A nanobody against a DUF1820 domain-containing protein

The target is a DUF1820 domain-containing protein, with this sequence: MTKRESPIYKVIFLNQGQVFEMYAKQIYQSDLWGFLEVEEFVFGERTTVVVDPSEEKLKAQFEGVVRSFVPMHSIVRIDEVERMGTPKISEAKGTGNVMPFPVPMPEK

The starting nanobody, numbered sequentially along its chain like the target, is: QVQLQESGGGLVQPGGSLRLSCAASGTSSLKILAGWYRQAPGKERELVASIFSNGKPYYAESVEGRFTISRDNVKNTLYLQMNSLKPEDTAMYYCRDFSSGSWGQGTQVTVSS

The two are predicted to dock like this:
């Protein structure tokens, strides 16, 4: 048995002014035009008990979710990673002029 | 750092054809998901076509049957063959590599008689 049975994807996307950084084992293009389907979300407090309010909020928010339809235009970036990190949700704004993600799609 | 360079745009009459190219350099690979977007004057940028790592293409309904997206994995280049062009296809066309999140600078396509 080599290594890993399946890849883990880190998917970063914007939703209503918030940046979501999530990990999932399955992604594919949806038959719904313009959407990516993301399945098998993973939440990684496995090795230690990490009480991160952002991760706990995400875990609760995605409890029972089988798949999510993520608009491709809201996707900032997708990485294939060797292991998951900590899922996060944060505000997309900074101190005025901070550009968190210029857009998941270029503006205009 | 990833750099994407589009080319192949131009002025063409209705019914004509153009082939757009997007050469990826730097650390970009166009591996997982890549696509073409367009932005017409006064409108928001919209997805036109995408291609997944398994080579399966997807198209906006407005271009299906007329446009063909393809990828050359050896040259790390994304293509968009545009046939039966209409005035409504006039826009700046942008390449996007989702694995790096990068965009190209765009190439103008103008369809006018």
């Amino acid at each position: 048995m080599t290594k890993r049975e399946s890849p883990i994807y880190k998917v970063i996307f914007l939703n209503q002014g918030q940046v979501f950084e999530m990990y999932a084992k399955q992604i594919y293009q949806s038959d719904l035009w313009g959407f990516l389907e993301v399945e098998e979300f993973v939440f990684g407090e496995r090795t230690t008990v990490v009480v991160d309010p952002s991760e706990e909020k995400l875990k609760a928010q995605f409890e029972g979710v089988v798949r999510s339809f993520v608009p491709m235009h809201s996707i900032v970036r997708i990485d294939e990673v060797e292991r998951m990190g900590t899922p996060k949700i944060s505000e997309a704004k900074g101190t005025g002029n901070v550009m968190p993600f210029p857009v998941p799609m270029p503006e205009k | 750092q990833v750099q994407l360079q589009e080319s192949g745009g131009g002025l063409v009459q209705p019914g004509g054809s153009l082939r757009l190219s997007c050469a990826a350099s730097g650390t970009s690979s166009l591996k997982i998901l890549a696509g073409w977007y367009r932005q017409a004057p006064g409108k928001e940028r919209e997805l036109v076509a995408s291609i997944f790592s398994n080579g399966k293409p997807y198209y906006a309904e407005s271009v299906e049957g007329r446009f063909t997206i393809s990828r050359d994995n050896v040259k790390n280049t994304l293509y968009l063959q545009m046939n039966s062009l209409k005035p409504e296809d006039t826009a700046m066309y942008y390449c996007r590599d989702f694995s790096s999140g990068s965009w190209g600078q765009g190439t103008q396509v103008t369809v006018s008689s």

Every structure and binding outcome here is a prediction from modelled complexes, not a measurement.

Could Tyr58Trp boost the binder's predicted affinity for the target? No, it likely reduces binding. In CDR2 of the starting design, Tyr58 rests against the target's Gln29 and Trp33. With the larger tryptophan, the mutant cannot be placed reliably on the target, so we can only guess that the ring fits poorly.

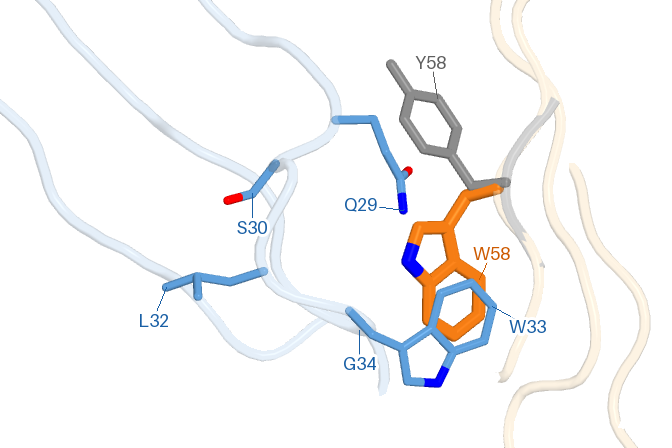
Tyr58Trp, laid onto the earlier design's pose near target Gln29 and Trp33, with the old side chain gray, the new one orange and target residues blue. Throughout, dashed lines are the polar contacts of just the one model drawn; some don't hold up in repeat predictions, and the text doesn't count them.

If Tyr58Gly were made, would predicted binding suffer? No, it would improve greatly. Glycine only grazes target Gln29 and Trp33, but the binder gains contacts elsewhere: its framework Arg45 meets target Pro102, and its Lys56 backbone forms a hydrogen bond to target Gln29. Removing a rigid ring may let the surfaces settle together. This mutant becomes the running best.

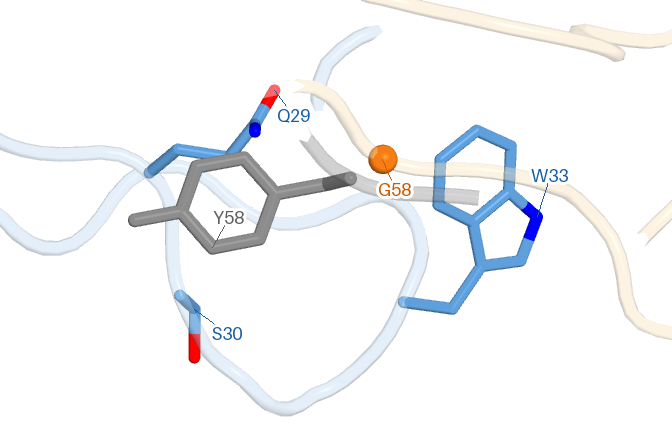
Tyr58Gly beside target Gln29, Ser30 and Trp33.

True or false: the Ile32Glu mutant and the running best are expected to bind about equally? False; the mutant is predicted to bind far worse. Ile32, in CDR1, lies against the target's Ile78, and with glutamate no dependable pose emerges. A charged group probably makes a poor partner for that hydrophobic side chain.

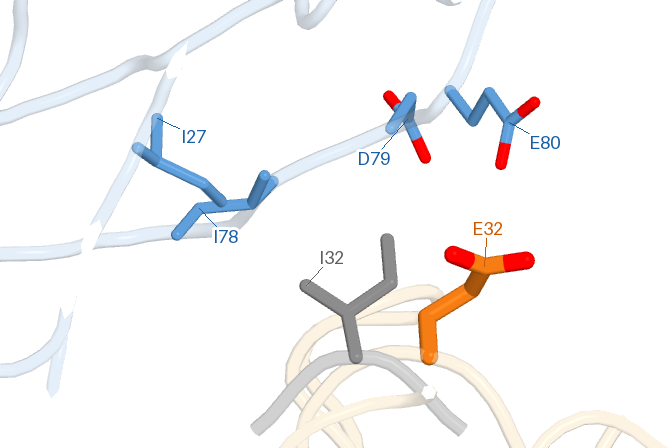
Ile32Glu with target Ile27, Ile78, Asp79 and Glu80.

Would you tell me whether Ser99Gly is predicted to bind more tightly or more loosely than the running best? More tightly. In CDR3, the backbone of Ser99 hydrogen-bonds to target Arg77, whereas glycine bonds backbone to backbone with target Ile78. Its small size and flexibility plausibly let the loop lie along that target strand. The mutation joins Tyr58Gly in the running best.

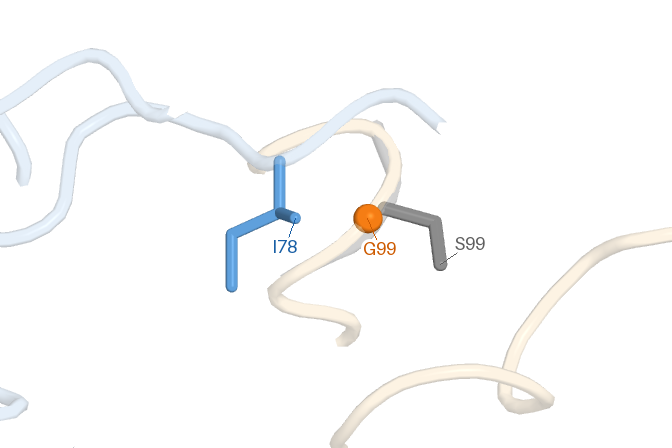
Ser99Gly next to target Ile78.

If we swap in Arg96Lys, does the modelled binder hold on any differently? Yes, its hold weakens. Arg96, in CDR3, hydrogen-bonds to the target backbone at Ile75, Val76 and Pro100, and also leans on that proline. Lysine keeps only the bond to Pro100, and the binder's Gly99 loses its bond to target Ile78. The charge is unchanged, so arginine's broad, branched tip is probably what matters.

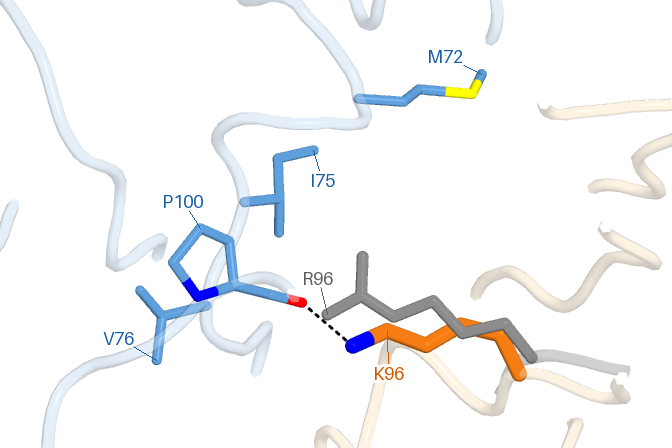
Arg96Lys among target Met72, Ile75, Val76 and Pro100.

Could Phe98Ile raise the predicted affinity? No, it likely cuts binding sharply. Phe98, also in CDR3, covers target Met72 and Ile75 while its backbone pairs with target Ile78. Isoleucine retains only the Ile75 contact. Being hydrophobic seems insufficient here without the reach of the ring.

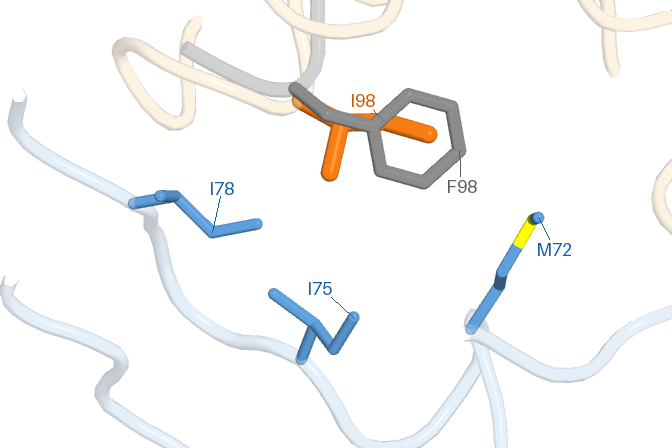
Phe98Ile with target Met72, Ile75 and Ile78.

If Gly58Met were made, would computed binding suffer? No, it would hold steady. Methionine fills in against target Gln29, Asp31 and Trp33, where glycine makes little contact, yet brings no clear gain. The position evidently has room for a flexible chain, which suggests that the aromatic rings were hampered by their shape. The running best keeps glycine.

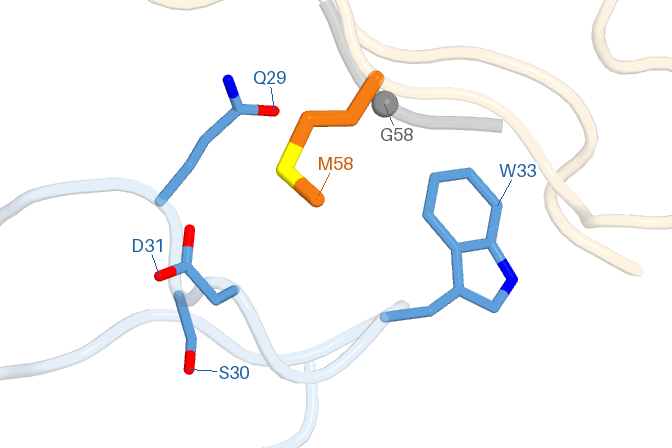
Gly58Met beside target Gln29, Ser30, Asp31 and Trp33.

True or false: Ser53Lys leaves predicted binding about where it is? False; the mutant is expected to bind better. Ser53, in CDR2, has no lasting contact with the target, while lysine reaches out to hydrogen-bond with target Tyr9. The longer side chain seems to pick up a partner that serine cannot. The running best now carries Lys53 too.

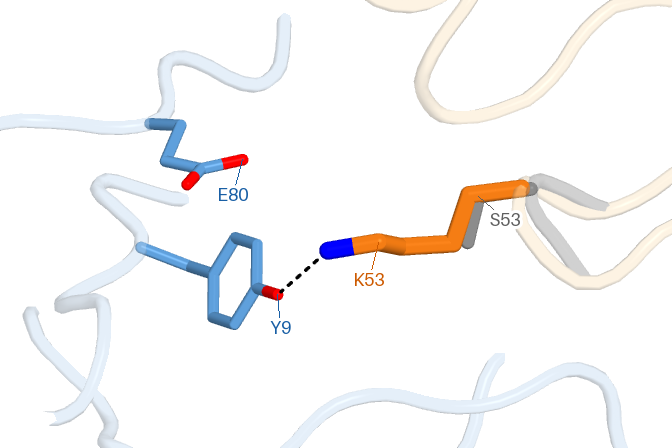
Ser53Lys with target Tyr9 and Glu80.

Can you tell me whether Lys56Asp should bind more tightly or more loosely in the model? Neither; it binds about as well. Lys56, in CDR2, makes a salt bridge with target Asp31 and a backbone hydrogen bond to target Gln29. Aspartate gives up the bridge but keeps the bond. The bridge apparently contributes little, perhaps because water competes for it. Lysine stays.

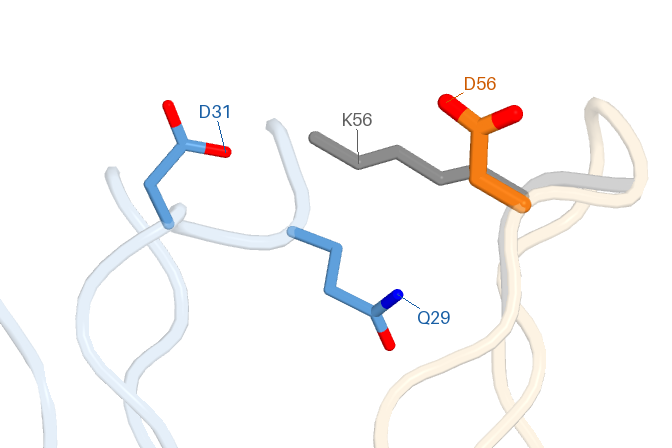
Lys56Asp near target Gln29 and Asp31.

If we swap in Ser100Leu, does the predicted grip change? Yes, it loosens. Ser100, in CDR3, just brushes target Arg77, and leucine adds only glancing contact with target Ile78 and Asp79. Meanwhile the binder's Gly99 loses its backbone bond to Ile78, and its framework Trp103 no longer rests on target Pro100. The extra bulk may nudge the loop out of position.

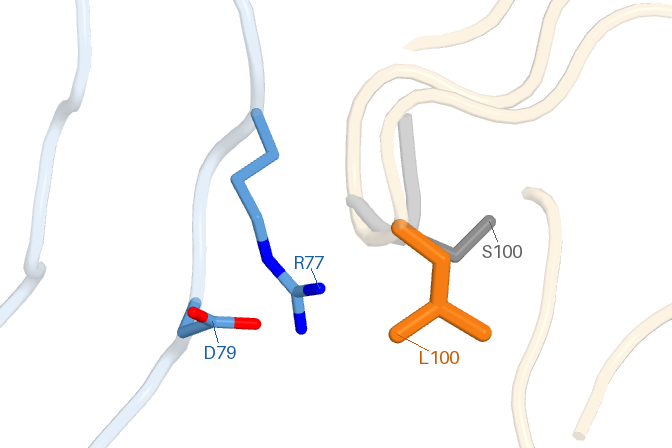
Ser100Leu near target Arg77 and Asp79, with the old binder laid onto the new pose.

Could Phe52Tyr strengthen predicted binding? No, it likely weakens it. Phe52, in CDR2, lies across target Ile27, Tyr28 and Gln29. Tyrosine keeps all of these and adds a hydrogen bond to the backbone of Ile27, so the contacts do not explain the decline.

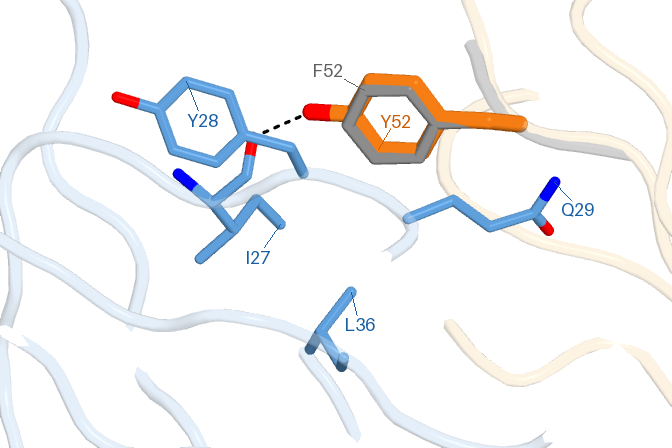
Phe52Tyr with target Ile27, Tyr28, Gln29 and Leu36.

If Gly99Phe were made, would modelled binding suffer? Yes, severely. The new ring presses against target Asp79, but the backbone bond to target Ile78 disappears. A large side chain probably holds CDR3 away from the strand.

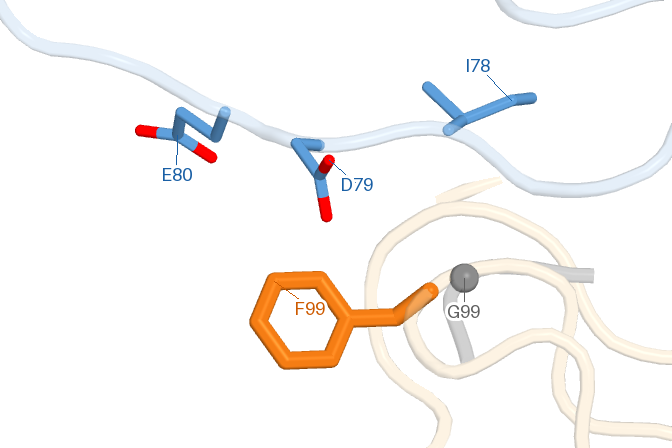
Gly99Phe beside target Ile78, Asp79 and Glu80.

True or false: the Tyr59Leu mutant is predicted to bind about as well as the running best? True. At this CDR2 position, tyrosine and leucine alike only skim target Trp33, so there seems little to gain or lose. Tyrosine is retained.

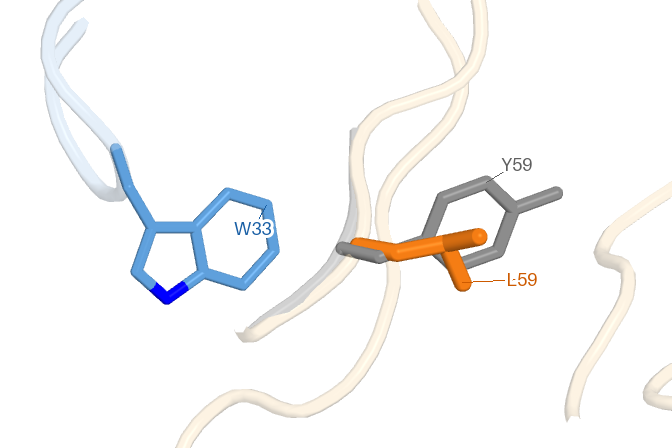
Tyr59Leu near target Trp33.

Would you say Gly99Glu is expected to bind more tightly or more loosely? Much more loosely. Glutamate makes only faint contact with target Arg77, Ile78 and Asp79, and the backbone bond to Ile78 is lost. Serine, phenylalanine and glutamate all lack that bond despite their different chemistry, which points to a need for glycine's compactness or backbone freedom.

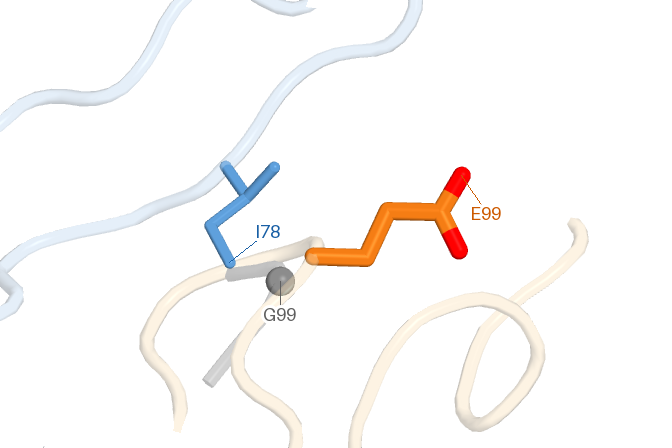
Gly99Glu next to target Ile78.

If we swap in Lys56Arg, does the computed hold differ? Not really. Arginine preserves the salt bridge with target Asp31 and the backbone bond to target Gln29, and adds a hydrogen bond to Gln29's own backbone. Since lysine, aspartate and arginine fare alike, the backbone bond they share may matter more than the side chain. Lysine again stays.

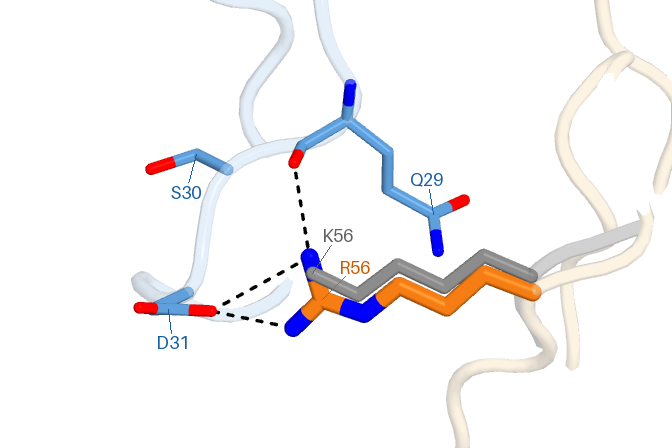
Lys56Arg with target Gln29, Ser30 and Asp31.

Could Leu33Val improve the predicted affinity? No, it likely lowers it. Leu33, in CDR1, sits against target Met72, while the shorter valine hardly reaches Met72 or Ile78. CDR2 changes too: Phe52 trades target Ile27 for Leu36, and Lys53 and Lys56 lose their hydrogen bonds to target Tyr9 and Gln29. Leucine may help to seat the neighbouring loop.

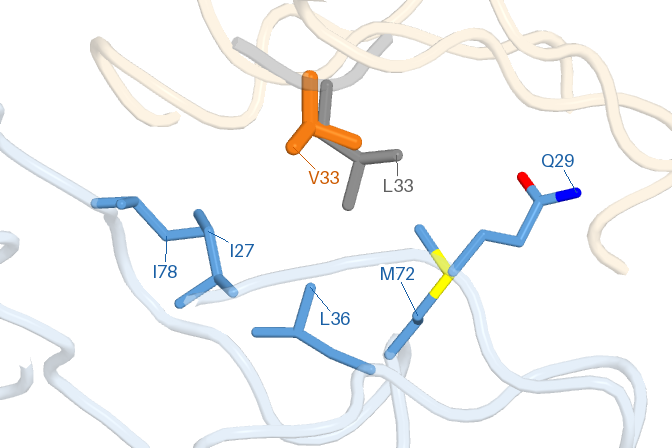
Leu33Val among target Ile27, Gln29, Leu36, Met72 and Ile78.

The best design overall combines Ser53Lys, Tyr58Gly and Ser99Gly. It is predicted to bind far better than the starting nanobody, though its modelled interface is only moderately certain.

Its sequence is: QVQLQESGGGLVQPGGSLRLSCAASGTSSLKILAGWYRQAPGKERELVASIFKNGKPGYAESVEGRFTISRDNVKNTLYLQMNSLKPEDTAMYYCRDFGSGSWGQGTQVTVSS

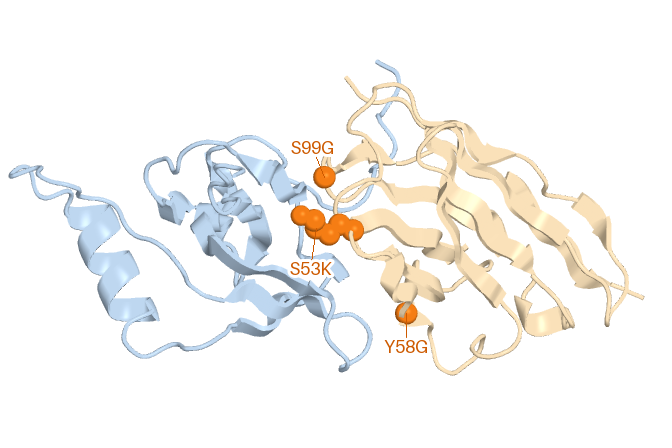
The whole final complex, with the target pale blue, the binder pale orange and the side chains that differ from the start as orange spheres.

What, then, does this target want? The predictions favor a CDR3 that lies close along the target's Ile75 to Ile78, with arginine at binder position 96 to bond to the backbone, phenylalanine at 98 to cover target Met72 and Ile75, glycine at 99 to pair with Ile78, and a small serine at 100. In CDR1 they favor hydrophobic Ile32 and Leu33, facing target Ile78 and Met72.

In CDR2 they favor phenylalanine at 52, lysine at 53 to reach target Tyr9, and glycine or flexible methionine at 58, while 56 and 59 tolerate the changes tried. Other contacts go untested: the binder's Ser50 bonds to target Gln29, Leu47 and Ala60 meet target Trp33, and Arg45 and Trp103 engage the target's Pro100 to Pro102 loop.

The models argue against aromatic rings at binder position 58, bulk at 99 or 100, a negative charge at 32, and even the conservative swaps tried at 33, 52, 96 and 98.